Q: The target is a nitroreductase domain-containing protein: MFDAIAARRSIRKFKNTPVPRHIIEEIIKAGALAPSSKNRQPWHFVVTTGKAKEEALAAMEQGLRREAQQPLLPESAQYIAGAWNTLAIMRQAPVLIFVVNPLGLDLLTPQSAENRVFEICNAQSIGAAVENMSLAAVENGLGSLWICDIYFAYRELCAWLNCGSELAAAFALGYADEEPAPRPRKSWSETVEWRE

The starting design is an 89-residue minibinder: GDDDGEEEDLELYQFLKNSGTELAQVLKPFMGTYMKNKPSKKIRKKIRKLLREFKAAGGDSEALFRELIEAFVEMVQQLPNNDDFFWNV

Predicted complex (target, then binder):
């Protein structure tokens, strides 16, 4: 059993204890070691604390307010209440890392099949990087949350990051103020089909 | 009792739905979650009180909006399957 893999949890309550810079660096180094399709390394990490974090949170709130009036994701309205809770979690966490895909295509523009494959492969590569970061956080005694609710504020956060349409995820990081139980999993054998 | 609160909840929801203010429209999905999930009695009383005041202020008080967001977020945090409200991993 791989200890960090078994221990990793999505953390939604954080202590306000600052995270030392060198620990944040170790976590990002772990992410940067991930494999990627064609070794594209399609990630750029924007680490925010203090005033910069408050600016990012303001951009997140602006997007959530806009989604109520002029939704970019109108079929997802049922999830907006949860996104306000995510904003509260982001505010509590001492560190927020935005994961930008410098090779990203515009989320809101229809894409060819080839461009969708390009995006899927880069998204899989970014997932490997973020999961490495989650495991490295565990190894350093930290908790983390892999955030996708930033898509409700995609335009506002991309504008604040000055990245256009390339925002892929956010990553909250800090010392955990909870000990959540493991989430239920299907039997692993239900996920396997052997062909010989 | 609680039955009287249920009728008031619907009236407060209709106010949010029919209001033209930006702030009321932000609060509307929370009220849907509130009515569907029946939060604790303490949280329901707090939210009703704040909603009455918000309505009395014309649905445009930033200060009451902030208090309502905090109360609704507290509600979401206490729900047993709050992950159902997120895209987060």
């Amino acid at each position: 059993m791989f200890d960090a893999i078994a221990a990793r949890r999505s953390i939604r309550k954080f202590k306000n204890t600052p995270v030392p810079r060198h620990i944040i660096e170790e976590i990002i180094k772990a992410g940067a070691l991930a494999p990627s399709s064609k070794n594209r390394q399609p990630w750029h990490f924007v680490v925010t604390t203090g005033k910069a974090k408050e600016e990012a949170l303001a951009a997140m709130e602006q997007g959530l307010r806009r989604e109520a009036q002029q939704p970019l994701l109108p079929e997802s309205a049922q999830y907006i209440a949860g996104a306000w809770n995510t904003l509260a979690i982001m505010r509590q966490a001492p560190v927020l890392i935005f994961v930008v895909n410098p090779l990203g295509l515009d989320l809101l523009t229809p894409q060819s099949a080839e461009n969708r494959v390009f995006e899927i492969c880069n998204a899989q590569s970014i997932g490997a990087a973020v999961e490495n970061m989650s495991l490295a956080a565990v190894e350093n005694g930290l908790g983390s949350l892999w955030i996708c609710d930033i898509y409700f504020a995609y335009r506002e956060l991309c504008a604040w990051l000055n990245c256009g349409s390339e925002l892929a995820a956010a990553f909250a990081l800090g010392y955990a103020d909870e000990e959540p139980a493991p989430r239920p999993r299907k039997s692993w054998s239900e996920t396997v089909e052997w062909r010989e | 009792g609680d039955d009287d609160g249920e009728e008031e909840d619907l009236e407060l929801y209709q106010f949010l739905k029919n209001s033209g203010t930006e702030l009321a429209q932000v609060l509307k999905p929370f009220m849907g979650t509130y009515m569907k999930n029946k939060p604790s009695k303490k949280i329901r009383k707090k939210i009703r009180k704040l909603l009455r005041e918000f309505k009395a202020a014309g649905g445009d008080s930033e200060a009451l909006f902030r208090e309502l967001i905090e109360a609704f977020v507290e509600m979401v945090q206490q729900l047993p399957n709050n992950d159902d409200f997120f895209w987060n991993v």

Where do they meet?

A: Binder helices 2 and 4 lie against a helical patch around target R65, A81, W84 and N85. The binder's tail loop runs past target R12 and R183 to W146 through D149. All structures and outcomes here are computed, not measured.

Q: Do V76→L and W87→N tend to improve or spoil binding? Binder V76 touches target N85, while W87 nestles among target L73, S76, Y79, C148, Y151 and F152.

A: They are predicted to do neither, so the start stays. L76 touches target A81, and N87 keeps only the backbone hydrogen bond to target D149. The contacts don't explain why losing so much packing is tolerated.

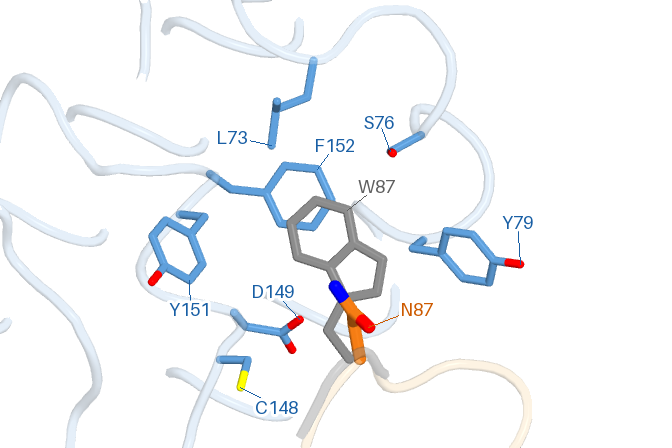
W87→N near target Y79, Y151 and F152, with the old side chain gray, the new one orange and target residues blue. The close-ups each come from a single predicted structure, whose polar contacts are dashed; some don't hold up in repeat predictions, and the text doesn't count them.

Q: Tell me if P29→W with T33→E compromises binding. The old residues only graze target A77 and A81, respectively.

A: No, predicted binding is intact, though no better, and neither change is kept. W29 rests on target A77, while E33 finds no lasting partner. Extra contact at this edge may be worth little.

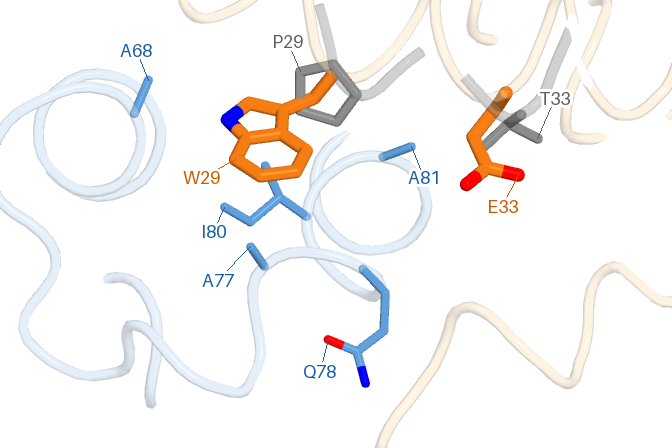
P29→W and T33→E near target A77 and A81.

Q: Is V73→S with N88→D stronger, weaker or unchanged? Binder V73 touches target W84 and N85. N88 hydrogen-bonds to target T86 and the backbone of C148 and D149.

A: Much weaker in the predictions, so it is dropped. S73 loses target W84. D88 keeps those hydrogen bonds but brings a negative charge beside target D149. Repulsion is a plausible cause, though either change could contribute.

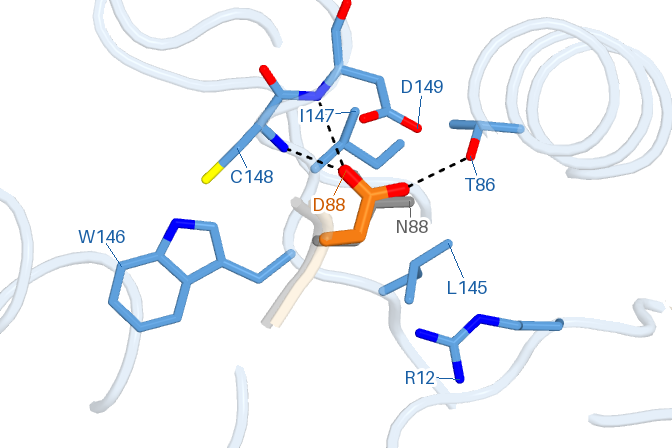
N88→D near target T86, C148 and D149.

Q: Is binding preserved with I69→F and F85→T? Binder I69 leans on target W84, and F85 skims target Y79, G82 and A83.

A: No, predicted binding is greatly reduced, and the pair is discarded. The variant cannot be placed reliably on the target, so no contacts explain the loss.

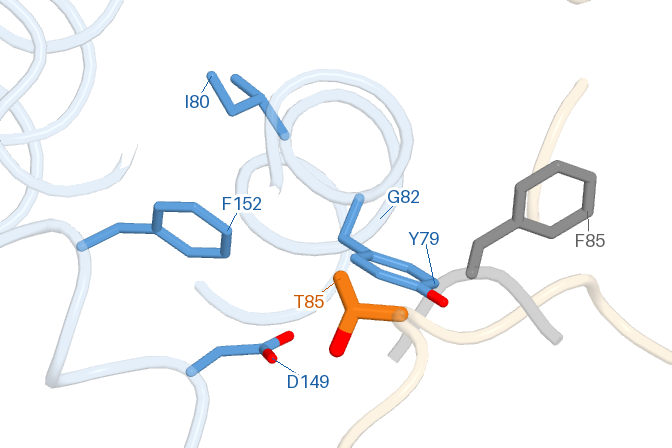
F85→T laid onto the earlier design's pose, near target Y79 and G82.

Q: Do F30→V and V73→A help or hurt? Binder F30 covers target A81 and W84, and V73 meets target W84 and N85.

A: They seem to do neither in the predictions, so the start remains. Both smaller residues let go of target W84, while binder T33 and V76 settle against target A81, perhaps compensating.

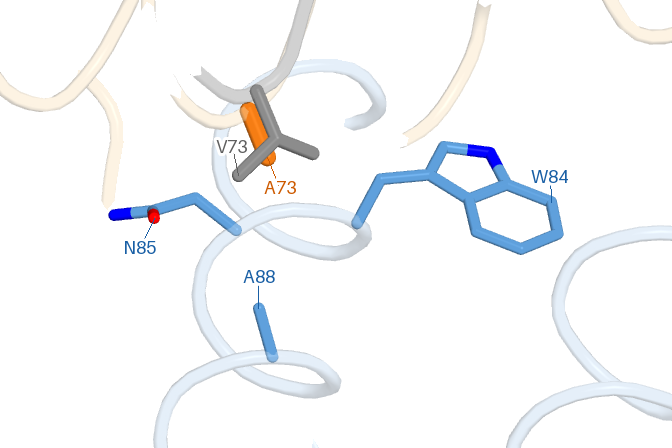
V73→A near target W84, N85 and A88.

Q: Does R66→Q with V73→S compromise binding? Binder R66 forms a salt bridge with target E61, close to target R65, and V73 sits against target W84 and N85.

A: Yes, modelled binding is compromised, and neither is kept. Q66 trades the salt bridge for a hydrogen bond, and S73 again loses target W84. Weaker charge pairing, or a hydroxyl in a greasy spot, could be responsible.

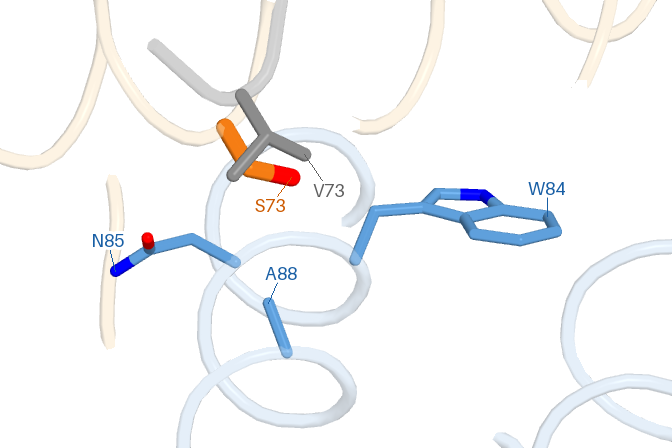
V73→S near target W84 and N85.

Q: How would you sort V73→Y with F86→S: stronger, weaker or no change? Binder V73 contacts target W84 and N85, and F86 lies on target G82 and N85.

A: A far weaker predicted binder, so it is set aside. Y73 touches only target N85, S86 makes little contact, and binder Q77 loses its hydrogen bond to target N85. Tyrosine may be too bulky here, but this pair alone cannot assign blame.

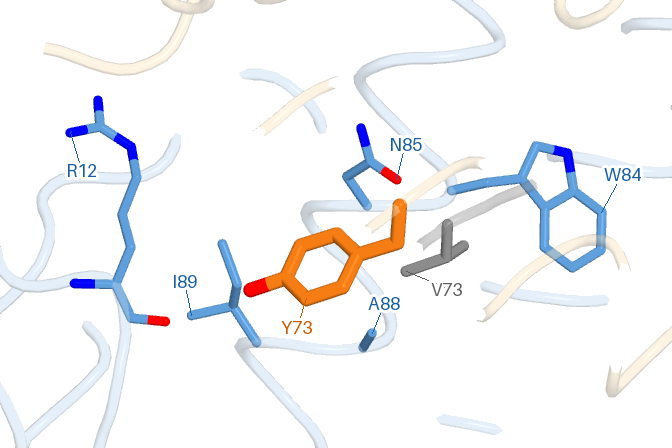
V73→Y near target W84, N85 and A88.

Q: Is binding preserved with F30→Y and N88→K? Binder F30 touches target A81 and W84, while N88 hydrogen-bonds to target T86, C148 and D149.

A: No, it is predicted to fall sharply, and both are dropped. Y30 adds hydrogen bonds to target I80, A81 and W84, but K88 abandons the asparagine's network and lies against target R12. Losing that network without a replacement may outweigh any gain.

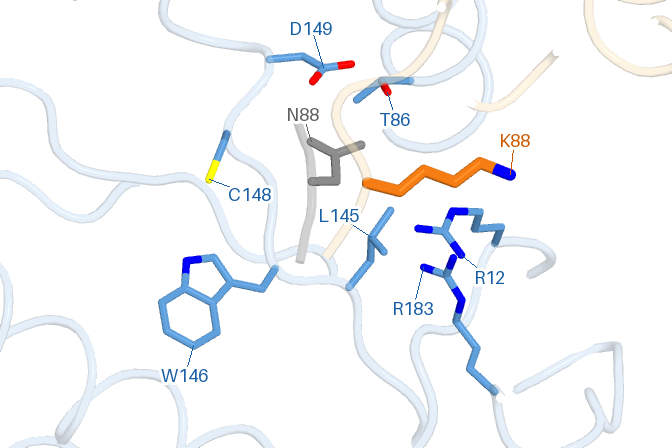
N88→K near target R12, T86 and D149.

Q: Do N88→I and V89→F improve or spoil binding? Binder N88 holds that same network. V89 touches target W146 and makes backbone hydrogen bonds with target S10 and W146.

A: Neither, by prediction, so the start is still the best design so far. I88 exchanges the network for contact with target L145. F89 keeps its backbone bonds and also reaches target C148, while binder W87 pairs with the backbone of target C148 and D149. These additions may offset the loss.

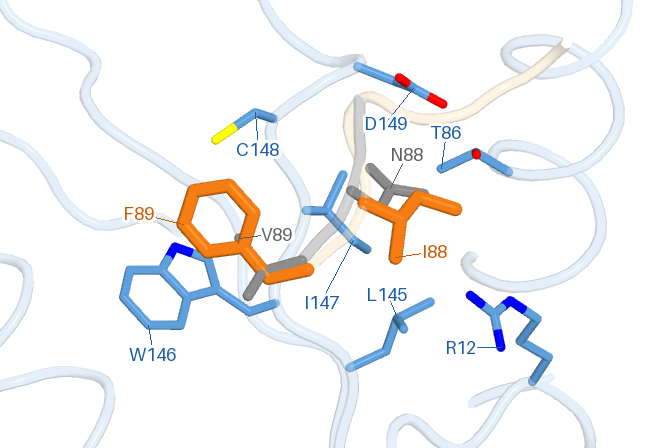
N88→I and V89→F near target L145, W146 and C148.

Q: Tell me if Q25→F with T33→M compromises binding. Binder Q25 brushes target A68 and Q69, and T33 hardly reaches target A81.

A: No, computed binding is about the same, and neither is adopted. F25 lies against target A68 and Q69, while M33 remains marginal. Covering this rim apparently adds little.

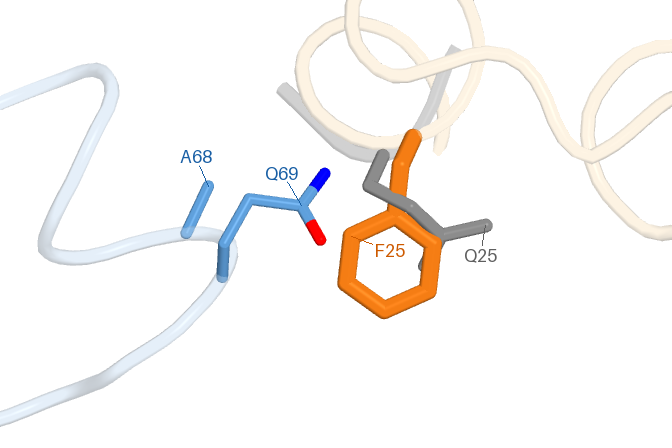
Q25→F near target A68 and Q69.

Q: Stronger, weaker or no change for F85→L with F86→S? Binder F85 grazes target Y79, G82 and A83, and F86 rests on target G82 and N85.

A: A much stronger predicted binder, and now the best design so far. L85 and S86 touch the target only lightly, but binder D83 now nestles against target R12, and D84 gains a salt bridge with target R183. Shedding two rings may let the tail settle near those arginines. F86→S also appeared in a much poorer variant with V73→Y, so its effect cannot be judged apart from its companion.

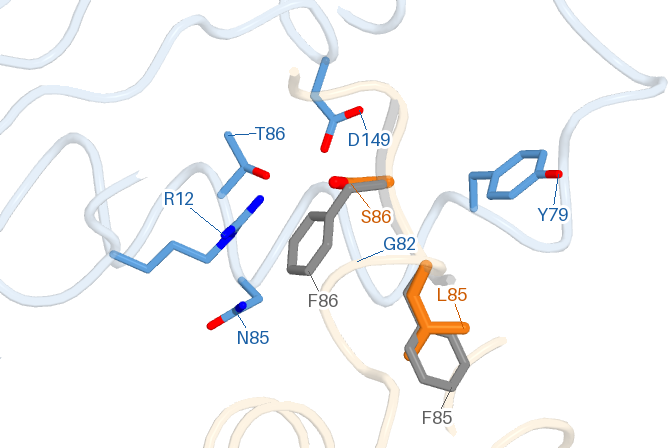
F85→L and F86→S near target Y79, G82, N85 and D149.

Q: On that design, is binding preserved with F30→L and D83→E? Binder F30 touches target A81 and W84, and D83 forms a salt bridge with target R12.

A: Preserved and improved in the predictions, so both carry forward. L30 keeps both partners, while binder P29 and T33 close onto target I80 and A81. E83 lies along target R12 and R183 without a salt bridge. Leucine may seat helix 2 more snugly, or glutamate's reach may help.

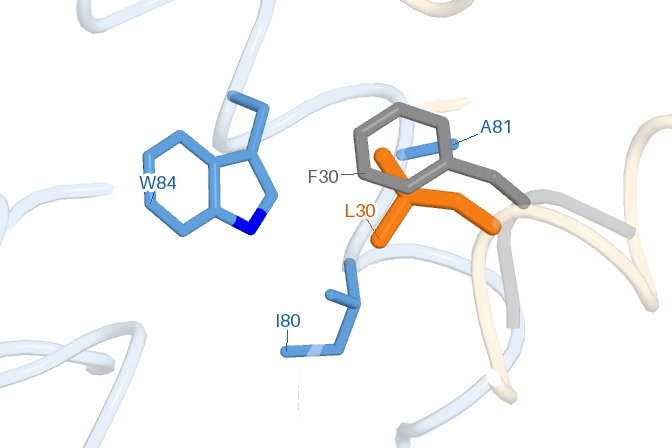
F30→L near target I80, A81 and W84.

Q: Do Q25→Y and F65→V tend to help or hurt? Binder Q25 skims target A68 and Q69, and F65 presses on target R65 and W84.

A: They are expected to do neither, and are not kept. Y25 meets target Q69, V65 nearly loses contact, and binder V26 leaves target A68 and W84. The contacts don't show why this costs so little.

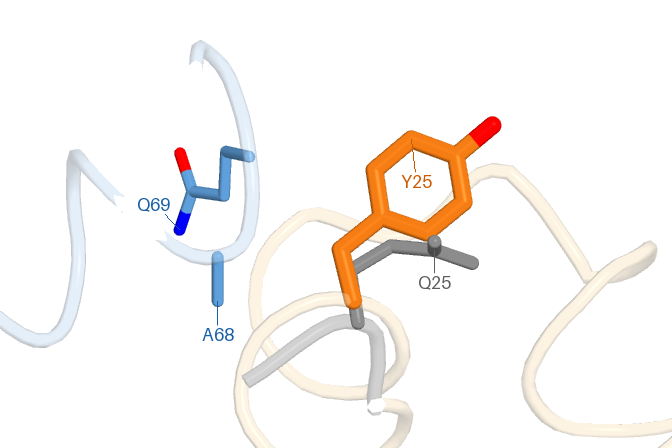
Q25→Y near target A68 and Q69.

Q: Does T33→R with Q77→E compromise binding? Binder T33 now rests on target A81, and Q77 hydrogen-bonds to target N85.

A: Yes, predicted binding weakens, so both are dropped. R33 keeps target A81 and adds a hydrogen bond to the backbone of target Q78, but E77 loses the bond to target N85. That loss may be the cause, since glutamate lacks glutamine's hydrogen-bond donor.

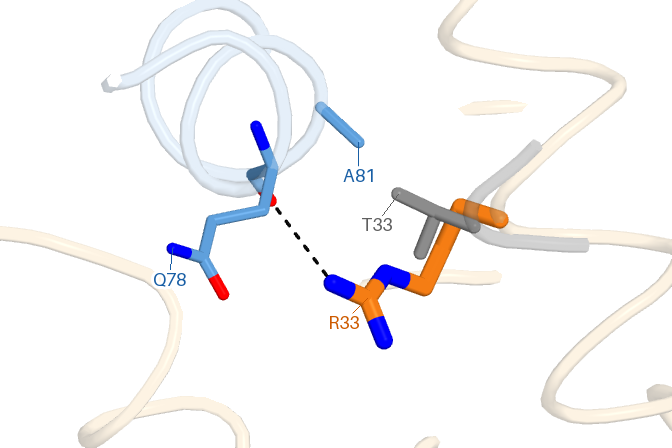
T33→R near target Q78 and A81.

Q: Where does E22→S with D84→M belong: stronger, weaker or unchanged? Binder E22 just reaches target Q69, and D84 forms a salt bridge with target R183.

A: Essentially unchanged by prediction, so neither is retained. S22 stays marginal, and M84 only brushes target Y79. Binder E83 takes over the salt bridge with target R183, which may cover the loss.

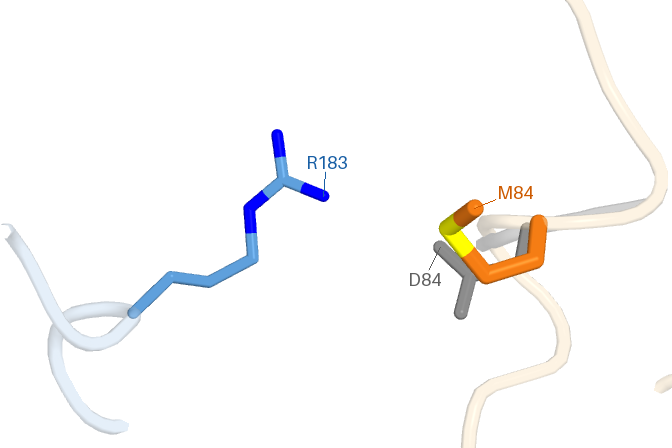
D84→M with target R183.

Q: Is binding preserved with I69→A and E83→M? Binder I69 touches target W84, and E83 lies along target R12 and R183.

A: Yes, modelled binding is essentially preserved, and the best design so far stands. Both new residues keep their predecessors' partners, suggesting that position 83 can serve without a charge.

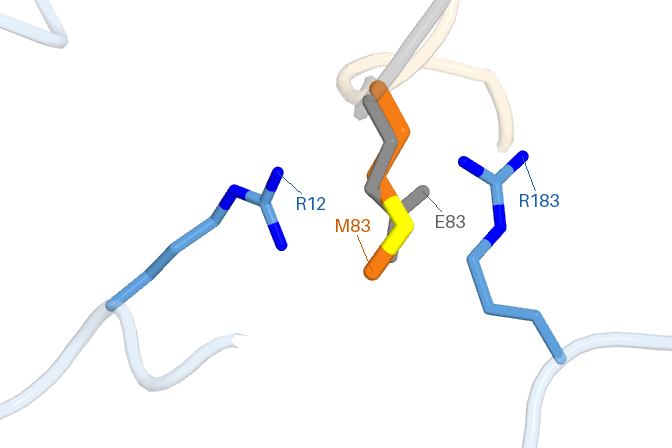
E83→M near target R12 and R183.

Q: Do V26→R and L30→V improve or spoil binding? Binder V26 sits among target R65, A68 and W84, and L30 touches target A81 and W84.

A: They are predicted to spoil it badly, and are discarded. Both positions lose target W84, V30 rests on target I80 and A81, and R26 puts a positive charge beside target R65. Valine at 30 was tolerated in an earlier pairing, so the arginine is the likelier cause.

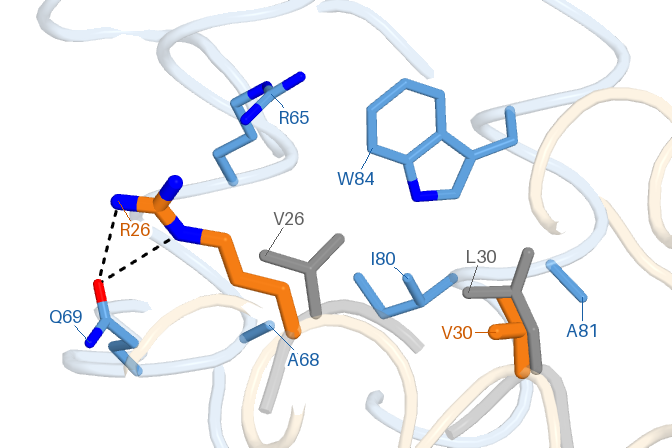
V26→R and L30→V near target R65, A81 and W84.

Q: Which design is best overall?

A: The one carrying F30→L, D83→E, F85→L and F86→S. It has a confidently modelled interface and is predicted to bind far better than the start.

Its sequence is: GDDDGEEEDLELYQFLKNSGTELAQVLKPLMGTYMKNKPSKKIRKKIRKLLREFKAAGGDSEALFRELIEAFVEMVQQLPNNEDLSWNV

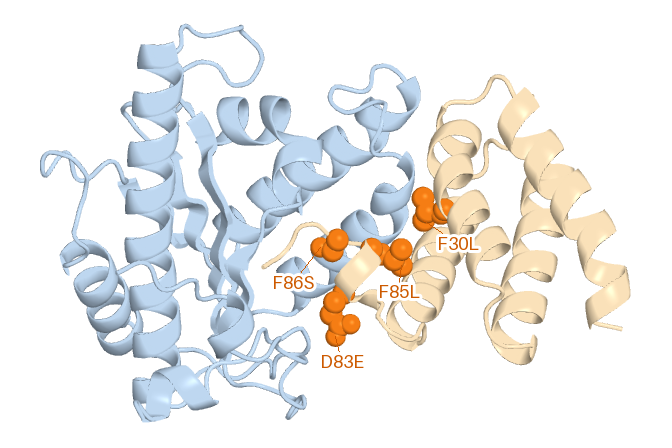
The final complex, with the target pale blue, the binder pale orange and side chains that differ from the start as orange spheres.

Q: What does this target want from a binder?

A: Every change came paired, so single-position preferences are inferences. The predictions favor a nonpolar face around target A81 and W84, built from binder V26, L30, F65, I69 and V73, with some room for smaller side chains. Beside it, they favor a positive residue at binder 66 for target E61 and an amide at binder 77 for target N85.

In the tail, they favor leucine and serine together at 85 and 86, with S86 hydrogen-bonding to target D149 in the final model, and an acid at 83 or 84 for target R183. Binder W87, N88 and V89 hold target W146 through D149, though the tryptophan ring appears dispensable and a hydrophobic pair can serve at 88 and 89.

They disfavor variants with a charge at binder 88, arginine at 26, serine or tyrosine at 73, or glutamate at 77, as well as the combination of I69→F and F85→T.